# Mutating a minibinder against a YhbY family RNA-binding protein

The target was a YhbY family RNA-binding protein from a Candidatus Bathyarchaeota archaeon.

Target sequence: MRGGQKISDVKGEGPSKKKFRRLSERSASAKPKIWVGKAGLTDEFITQLKKQLKVDKLVKVKVQKSFASVHGMNEITGAAAAATGAYVIDVRGRTFTLYREKDDVSETS

Starting binder sequence: SREFDEVLDEGNEVRDEIEENPRRFAYHKRALRRLIRRIERHVRRNPDEWREFRTLSWGLRQMLRSVKRDEAEARRRQQQQ

The predicted pose of the binder on its target:
């Protein structure tokens, strides 16, 4: 009765293994489109990152060396992902890549 | 667009140059101002592209602000010696 709906209730879950692999390959060749500076993950930065994720879905971010050395890339990446509602695709050096599935009006069963 | 990709490439190069040569303040400010003006001219001629460039323009302006702040701090330290 509601079994299929409970399965569909995992909407917004992470990408499938196949999609994640494709996103990781895109991430490897992607260029950073936004940069985290000394001020870090300010509200203004998060607002801009959200806007870019709406346009591109997959956004690579580069973190200034001084900020990355104080906070660590895993902490920075996790905070950015949480603030934007995005999934982490890759963390490499001083870059990380976020993916946000577009919430469109696509049909649900 | 091609214009977006070219400015993005140059913006990333400026980011790298700032980290490699952080005290070249005038050089970095000139490079960033040139890129920001390039975006402004392109968007003026192509107003429907404004949303594409919004975040890139913001990012370049934040870099410029950071370079100016670093420059002011360096001058203050020199004056205190």
């Amino acid at each position: 009765m509601r079994g299929g709906q409970k399965i569909s209730d995992v909407k917004g879950e992470g990408p499938s293994k196949k999609k994640f692999r494709r996103l990781s390959e895109r991430s490897a060749s992607a260029k950073p489109k936004i940069w985290v500076g000394k001020a870090g993950l300010t509200d203004e930065f998060i607002t801009q990152l959200k806007k870019q994720l709406k346009v591109d879905k997959l956004v690579k971010v580069k973190v200034q060396k001084s900020f990355a050395s104080v906070h660590g890339m895993n902490e920075i990446t996790g905070a950015a992902a949480a603030a934007t509602g995005a999934y982490v695709i890759d963390v490499r050096g001083r870059t990380f890549t976020l993916y946000r599935e577009k919430d469109d009006v696509s049909e649900t069963s | 667009s091609r214009e977006f990709d070219e400015v993005l490439d140059e913006g990333n190069e400026v980011r790298d140059e700032i980290e490699e040569n952080p005290r070249r303040f005038a050089y970095h400010k000139r490079a960033l101002r040139r890129l920001i003006r390039r975006i402004e001219r392109h968007v003026r001629r192509n107003p429907d592209e404004w949303r594409e460039f919004r975040t890139l323009s913001w990012g370049l302006r934040q870099m410029l602000r950071s370079v100016k702040r670093d420059e002011a701090e360096a001058r203050r330290r020199q004056q205190q010696q």

All structures and binding outcomes here were estimated by computation, and none was measured.

## 1. L8V and E19A

Together, L8V and E19A in the binder's first helix were predicted to impair binding severely relative to the starting design, the initial template. Leu8 had rested against target Lys33 and Trp35, while Glu19 had formed a salt bridge with target Arg94 and a hydrogen bond to the Lys65 backbone. Valine has less reach and alanine can make neither polar interaction, so either loss could have mattered. The mutant could not be placed reliably and was discarded.

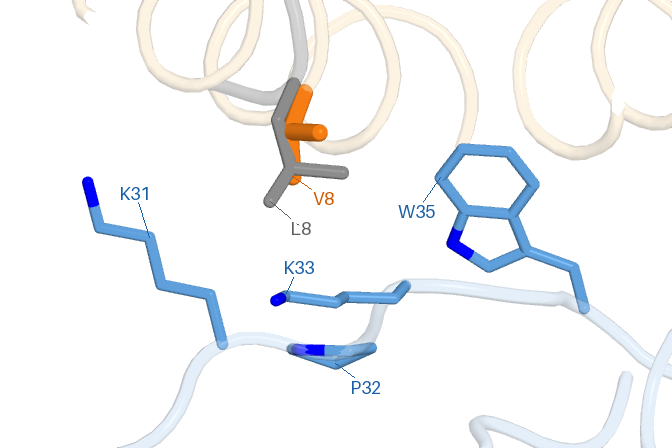
L8V near target Lys31, Pro32, Lys33 and Trp35, with the mutant overlaid on the template's pose (old side chain gray, new orange, target residues blue). Dashes in these pictures mark polar contacts in a single prediction; the text follows the consensus of the predictions, so the two can differ.

## 2. L56Y and E73N

Predicted affinity decreased sharply with L56Y and E73N, both in the third helix. Leu56 had lain against target Trp35, whereas Glu73 had no consistent partner on the target. A bulky tyrosine may have crowded the tryptophan, but no dependable pose emerged, and the mutations were not tested separately.

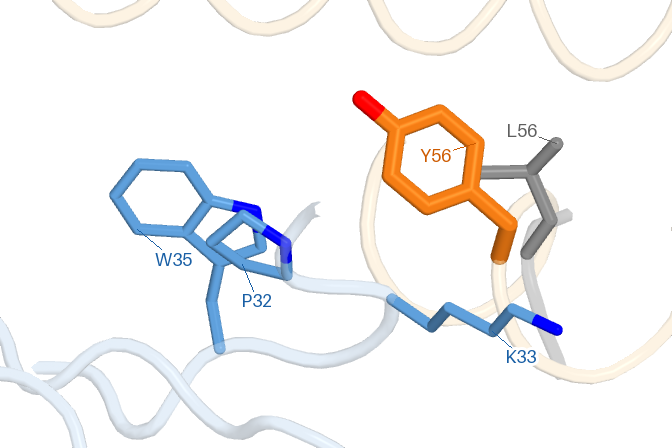
L56Y beside target Pro32, Lys33 and Trp35.

## 3. S66D

S66D, in the third helix, was predicted to improve binding. Serine had made no lasting target contact, but aspartate met target Lys38 and hydrogen-bonded to its backbone. A carboxylate is a good acceptor for a loop's backbone NH, and the lysine's positive charge may also have helped. This mutant became the template.

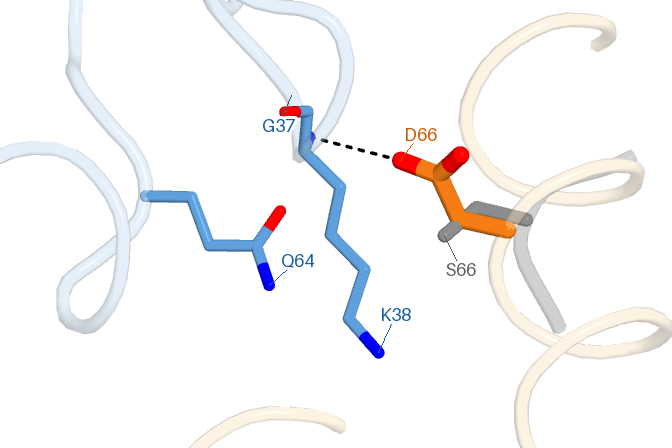
S66D beside target Gly37, Lys38 and Gln64.

## 4. D66E

Predicted binding was essentially unchanged by D66E. Glutamate kept the hydrogen bond to the target's Lys38 backbone and leaned against Gly37 instead of Lys38. The loop apparently accepted a carboxylate at either length. Asp66 was retained.

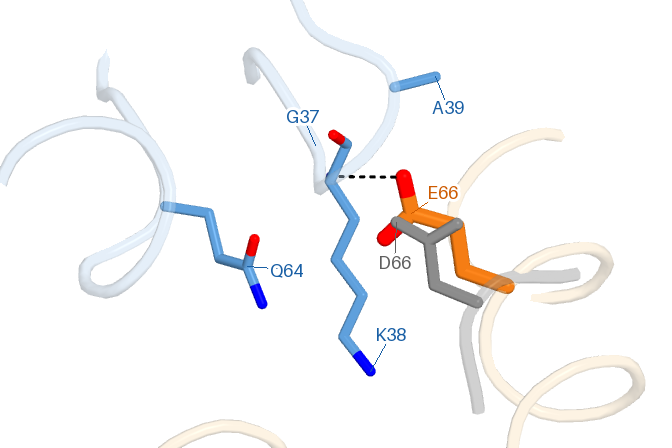
D66E beside target Gly37, Lys38, Ala39 and Gln64.

## 5. F4E

The calculation disfavored F4E, in the first helix. Phe4 had only grazed target Lys33 in this model, and glutamate formed a salt bridge with it. However, binder Leu8 lost contact with target Trp35, and binder Thr55 lost a hydrogen bond to target Gln48. The new charge pair seemingly did not make up for removing the ring, so Phe4 stayed.

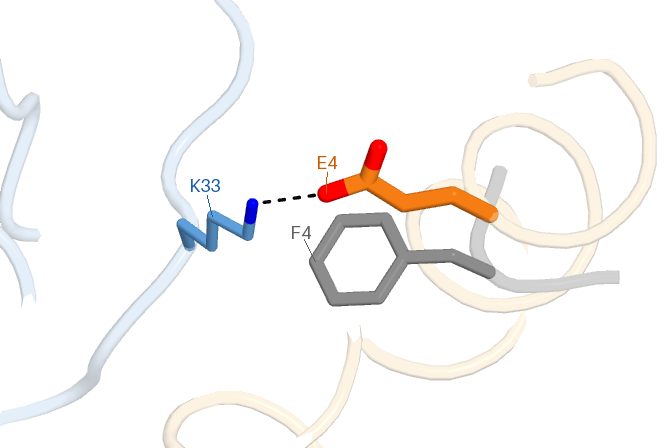
F4E beside target Lys33.

## 6. G11A and R15H

Predicted binding was stronger with G11A and R15H, a turn apart in the first helix. Gly11 had scarcely reached target Trp35, whereas alanine's methyl group sat against it. His15 preserved the arginine's contact with Trp35 and added one with target Lys62. Elsewhere in the binder, Phe4 settled against target Lys33 and Thr55 hydrogen-bonded to the target's Gln48 backbone, although Leu60 left Trp35.

Alanine stabilizes helices better than glycine, and histidine removed a positive charge near a lysine. Either could have contributed, and both were carried into the new template.

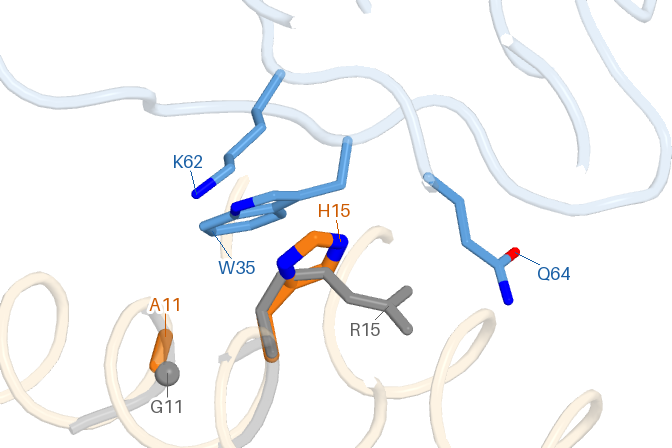
G11A and R15H beside target Trp35, Lys62 and Gln64.

## 7. D9P and G59K

The combination of D9P in the first helix and G59K in the third was strongly disfavored by the calculation. Binder Asp9 had formed a salt bridge with target Lys31, and Gly59 had lain just within reach of target Trp35. The mutant adopted a different pose, with Pro9 lacking a stable contact and Lys59 brushing the target's Ile7 and Asp9. Proline may have distorted its helix, or lysine may not have fitted beside the tryptophan. Neither was kept.

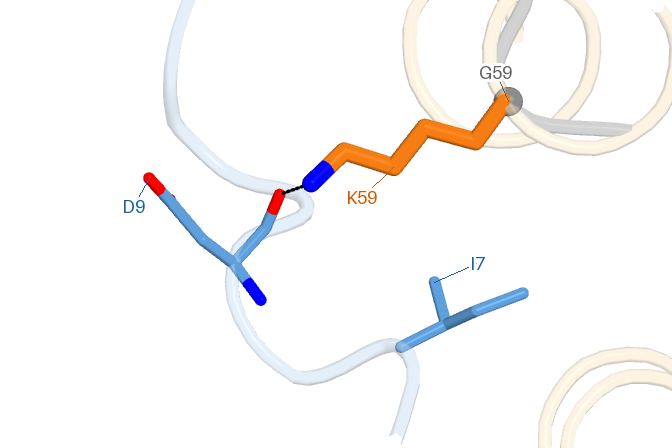
G59K near target Ile7 and Asp9, with the template overlaid on the mutant's pose.

## 8. S57R

S57R made little difference to predicted affinity. Neither serine nor arginine engaged the target consistently from this third-helix position, which probably explains why added bulk and charge were tolerated. The template was unchanged.

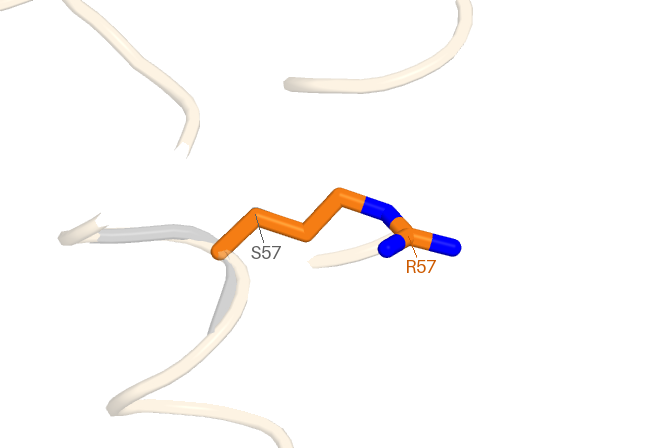
S57R, with no target residue close enough to be drawn.

## 9. F4Y

With F4Y, predicted binding stayed about level. Phenylalanine had rested against target Lys33, while tyrosine made only glancing contact with Lys33 and Gln52. Preserving an aromatic ring may have been enough, since glutamate had fared worse here. Phe4 was retained.

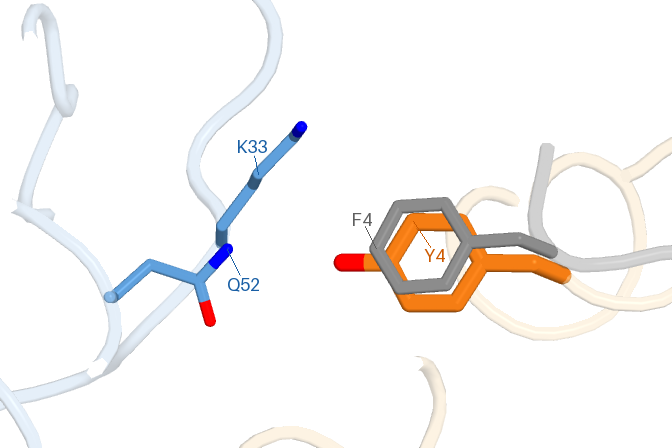
F4Y beside target Lys33 and Gln52.

## 10. F4I

F4I was predicted to impair binding greatly. The flat ring against target Lys33 gave way to a branched aliphatic side chain, and the model found no convincing pose. Hydrophobicity alone therefore seemed insufficient, although losing one modest contact did not explain so large an effect.

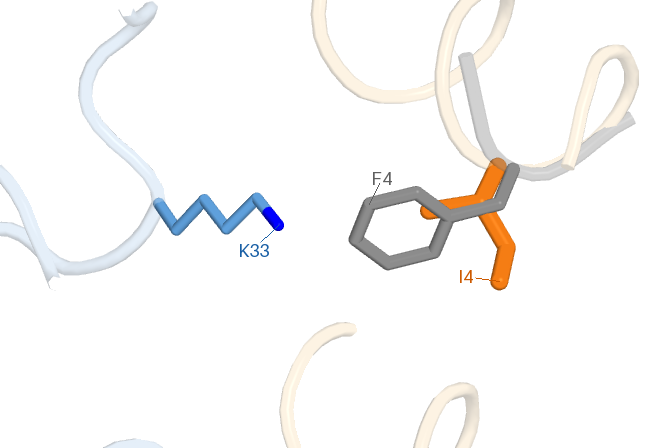
F4I near target Lys33, with the mutant overlaid on the template's pose.

## 11. G59L and D70N

Predicted binding was much weaker with G59L and D70N, both in the third helix. Leu59 pressed against target Ile34 and Trp35, but neutral Asn70 gave up the salt bridge to target Lys38. Binder Phe4, Asn12 and Thr55 also lost contacts with target Lys33, Pro32 and the Gln48 backbone, respectively. Leucine may have wedged the partners apart, but its effect could not be separated from that of the lost charge. Both mutations were dropped.

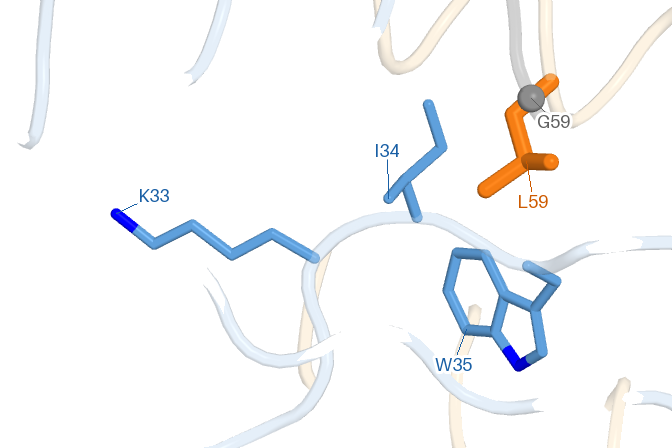
G59L beside target Lys33, Ile34 and Trp35.

## 12. E20A

The calculation was indifferent to E20A in the first helix. Unlike its neighbor Glu19, binder Glu20 had no regular target contact, and alanine gained none. Its charge appeared dispensable, and the template stood.

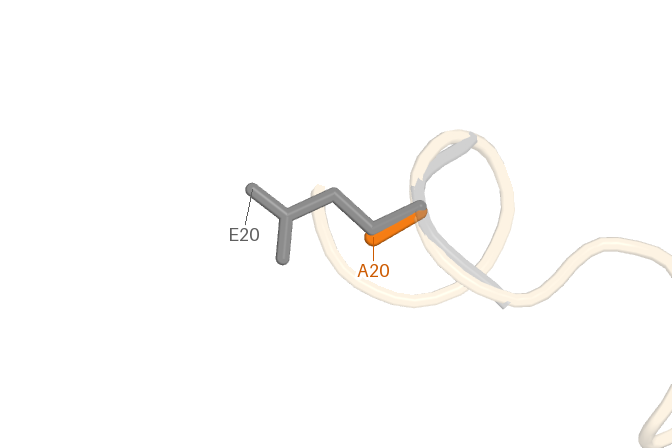
E20A, with no target residue close enough to be drawn.

## 13. R65K

Predicted affinity hardly moved with R65K in the third helix. Arginine had only skimmed target Glu44, and lysine kept the positive charge without a persistent contact. The original interaction was probably too marginal to matter, and Arg65 remained.

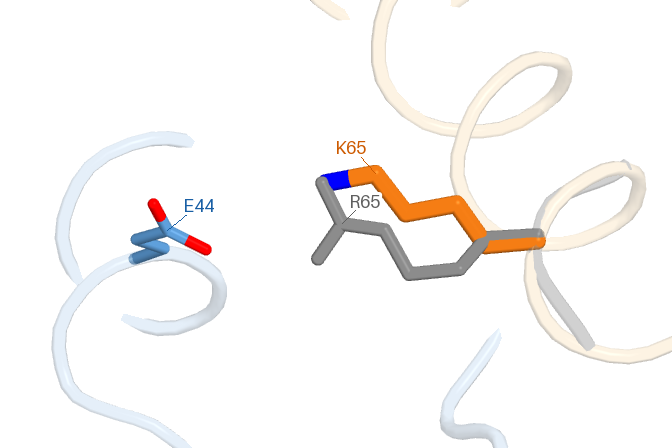
R65K near target Glu44.

## 14. M63E

M63E, in the third helix, decreased predicted affinity. Methionine had helped cover target Trp35, whereas glutamate made no sustained contact. Binder Trp58 gained a hydrogen bond to target Glu44, but Leu8, Asn12 and Thr55 lost contacts with target Trp35, Pro32 and the Gln48 backbone, respectively. A carboxylate was presumably a poor substitute for a flexible, nonpolar side chain beside the indole ring, and Met63 was kept.

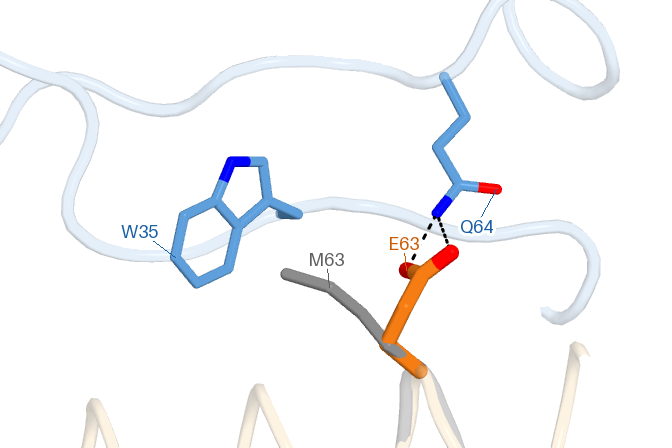
M63E beside target Trp35 and Gln64.

## 15. T55Y

Predicted binding was weaker with T55Y in the third helix. Thr55 had nestled among target Ile34, Gln48 and Gln52, hydrogen-bonding to both glutamines. Tyrosine lay against target Lys51 and Gln52 without those bonds, and binder Arg54 lost contact with Lys51. A new salt bridge from binder Arg65 to target Glu44 did not compensate. The site appeared to suit a compact hydroxyl side chain, so Thr55 stayed.

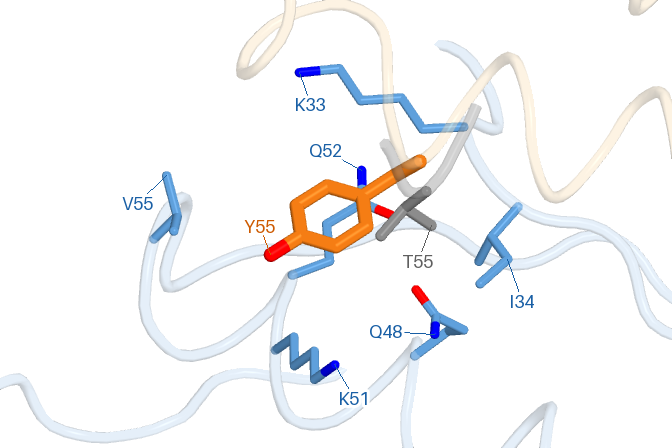
T55Y beside target Lys33, Ile34, Gln48, Lys51, Gln52 and Val55.

## 16. F4L

The calculation heavily disfavored F4L. Replacing the ring beside target Lys33 with leucine left no credible pose, as had isoleucine. Only tyrosine had matched phenylalanine, suggesting a preference for an aromatic face next to the lysine. The contacts did not explain why glutamate had cost less than either aliphatic residue.

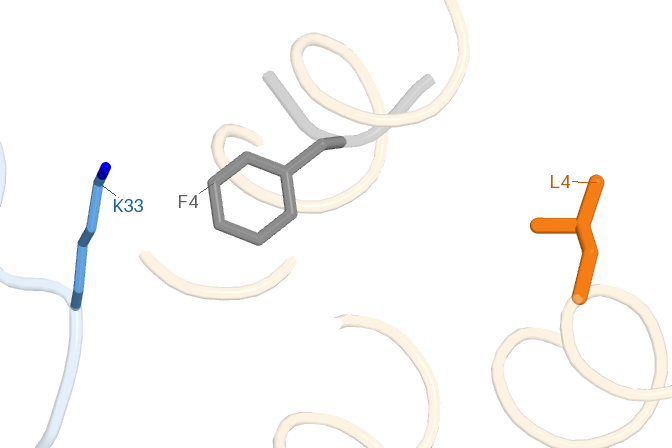
F4L near target Lys33, with the mutant overlaid on the template's pose.

## The final design

The best design was mutant 6, which carried G11A, R15H and S66D. Its interface was modelled with confidence, and its predicted binding was much stronger than the starting design's.

Final binder sequence: SREFDEVLDEANEVHDEIEENPRRFAYHKRALRRLIRRIERHVRRNPDEWREFRTLSWGLRQMLRDVKRDEAEARRRQQQQ

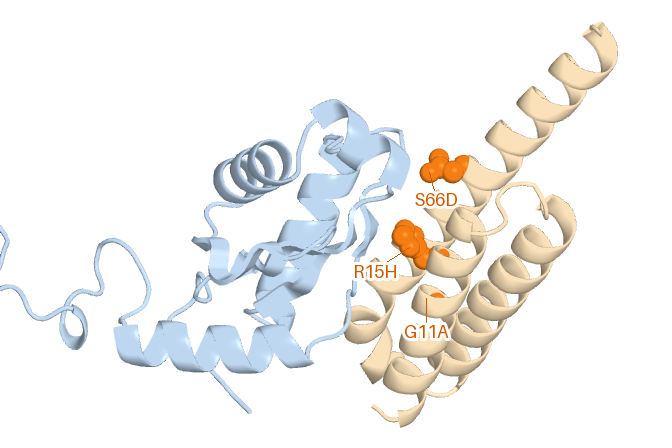
The final complex, with the target pale blue, the binder pale orange and side chains that differ from the start as orange spheres.

## What the predictions favored

The modelled interface centered on target Trp35, surrounded by binder Leu8, Ala11, Asn12, His15, Leu56 and Met63. The predictions favored this largely nonpolar enclosure, with Asn12 supplying hydrogen bonds to Trp35 and the Pro32 backbone. Nearby, they favored an aromatic residue at binder position 4 beside target Lys33, and threonine over tyrosine at position 55 beside target Gln48 and Gln52. Binder Trp58, never mutated, covered target Ile34, Glu44, Phe45 and Gln48.

Around this core, binder Asp9, Asp16, Glu19 and Asp70 paired with target Lys31, Lys62, Arg94 and Lys38, respectively, though none was tested alone. An acidic residue was also favored at binder position 66, even though its hydrogen bond to the Lys38 backbone did not persist in the final model. Positions 20, 57 and 65 tolerated the mutations tried.

The predictions argued against aliphatic or acidic residues at position 4, a carboxylate at 63 and a bulky ring at 55. More tentatively, because these mutations came in pairs, they discouraged shortening Leu8, enlarging Leu56 or Gly59, placing proline in the first helix and removing the acids that met the target's basic residues.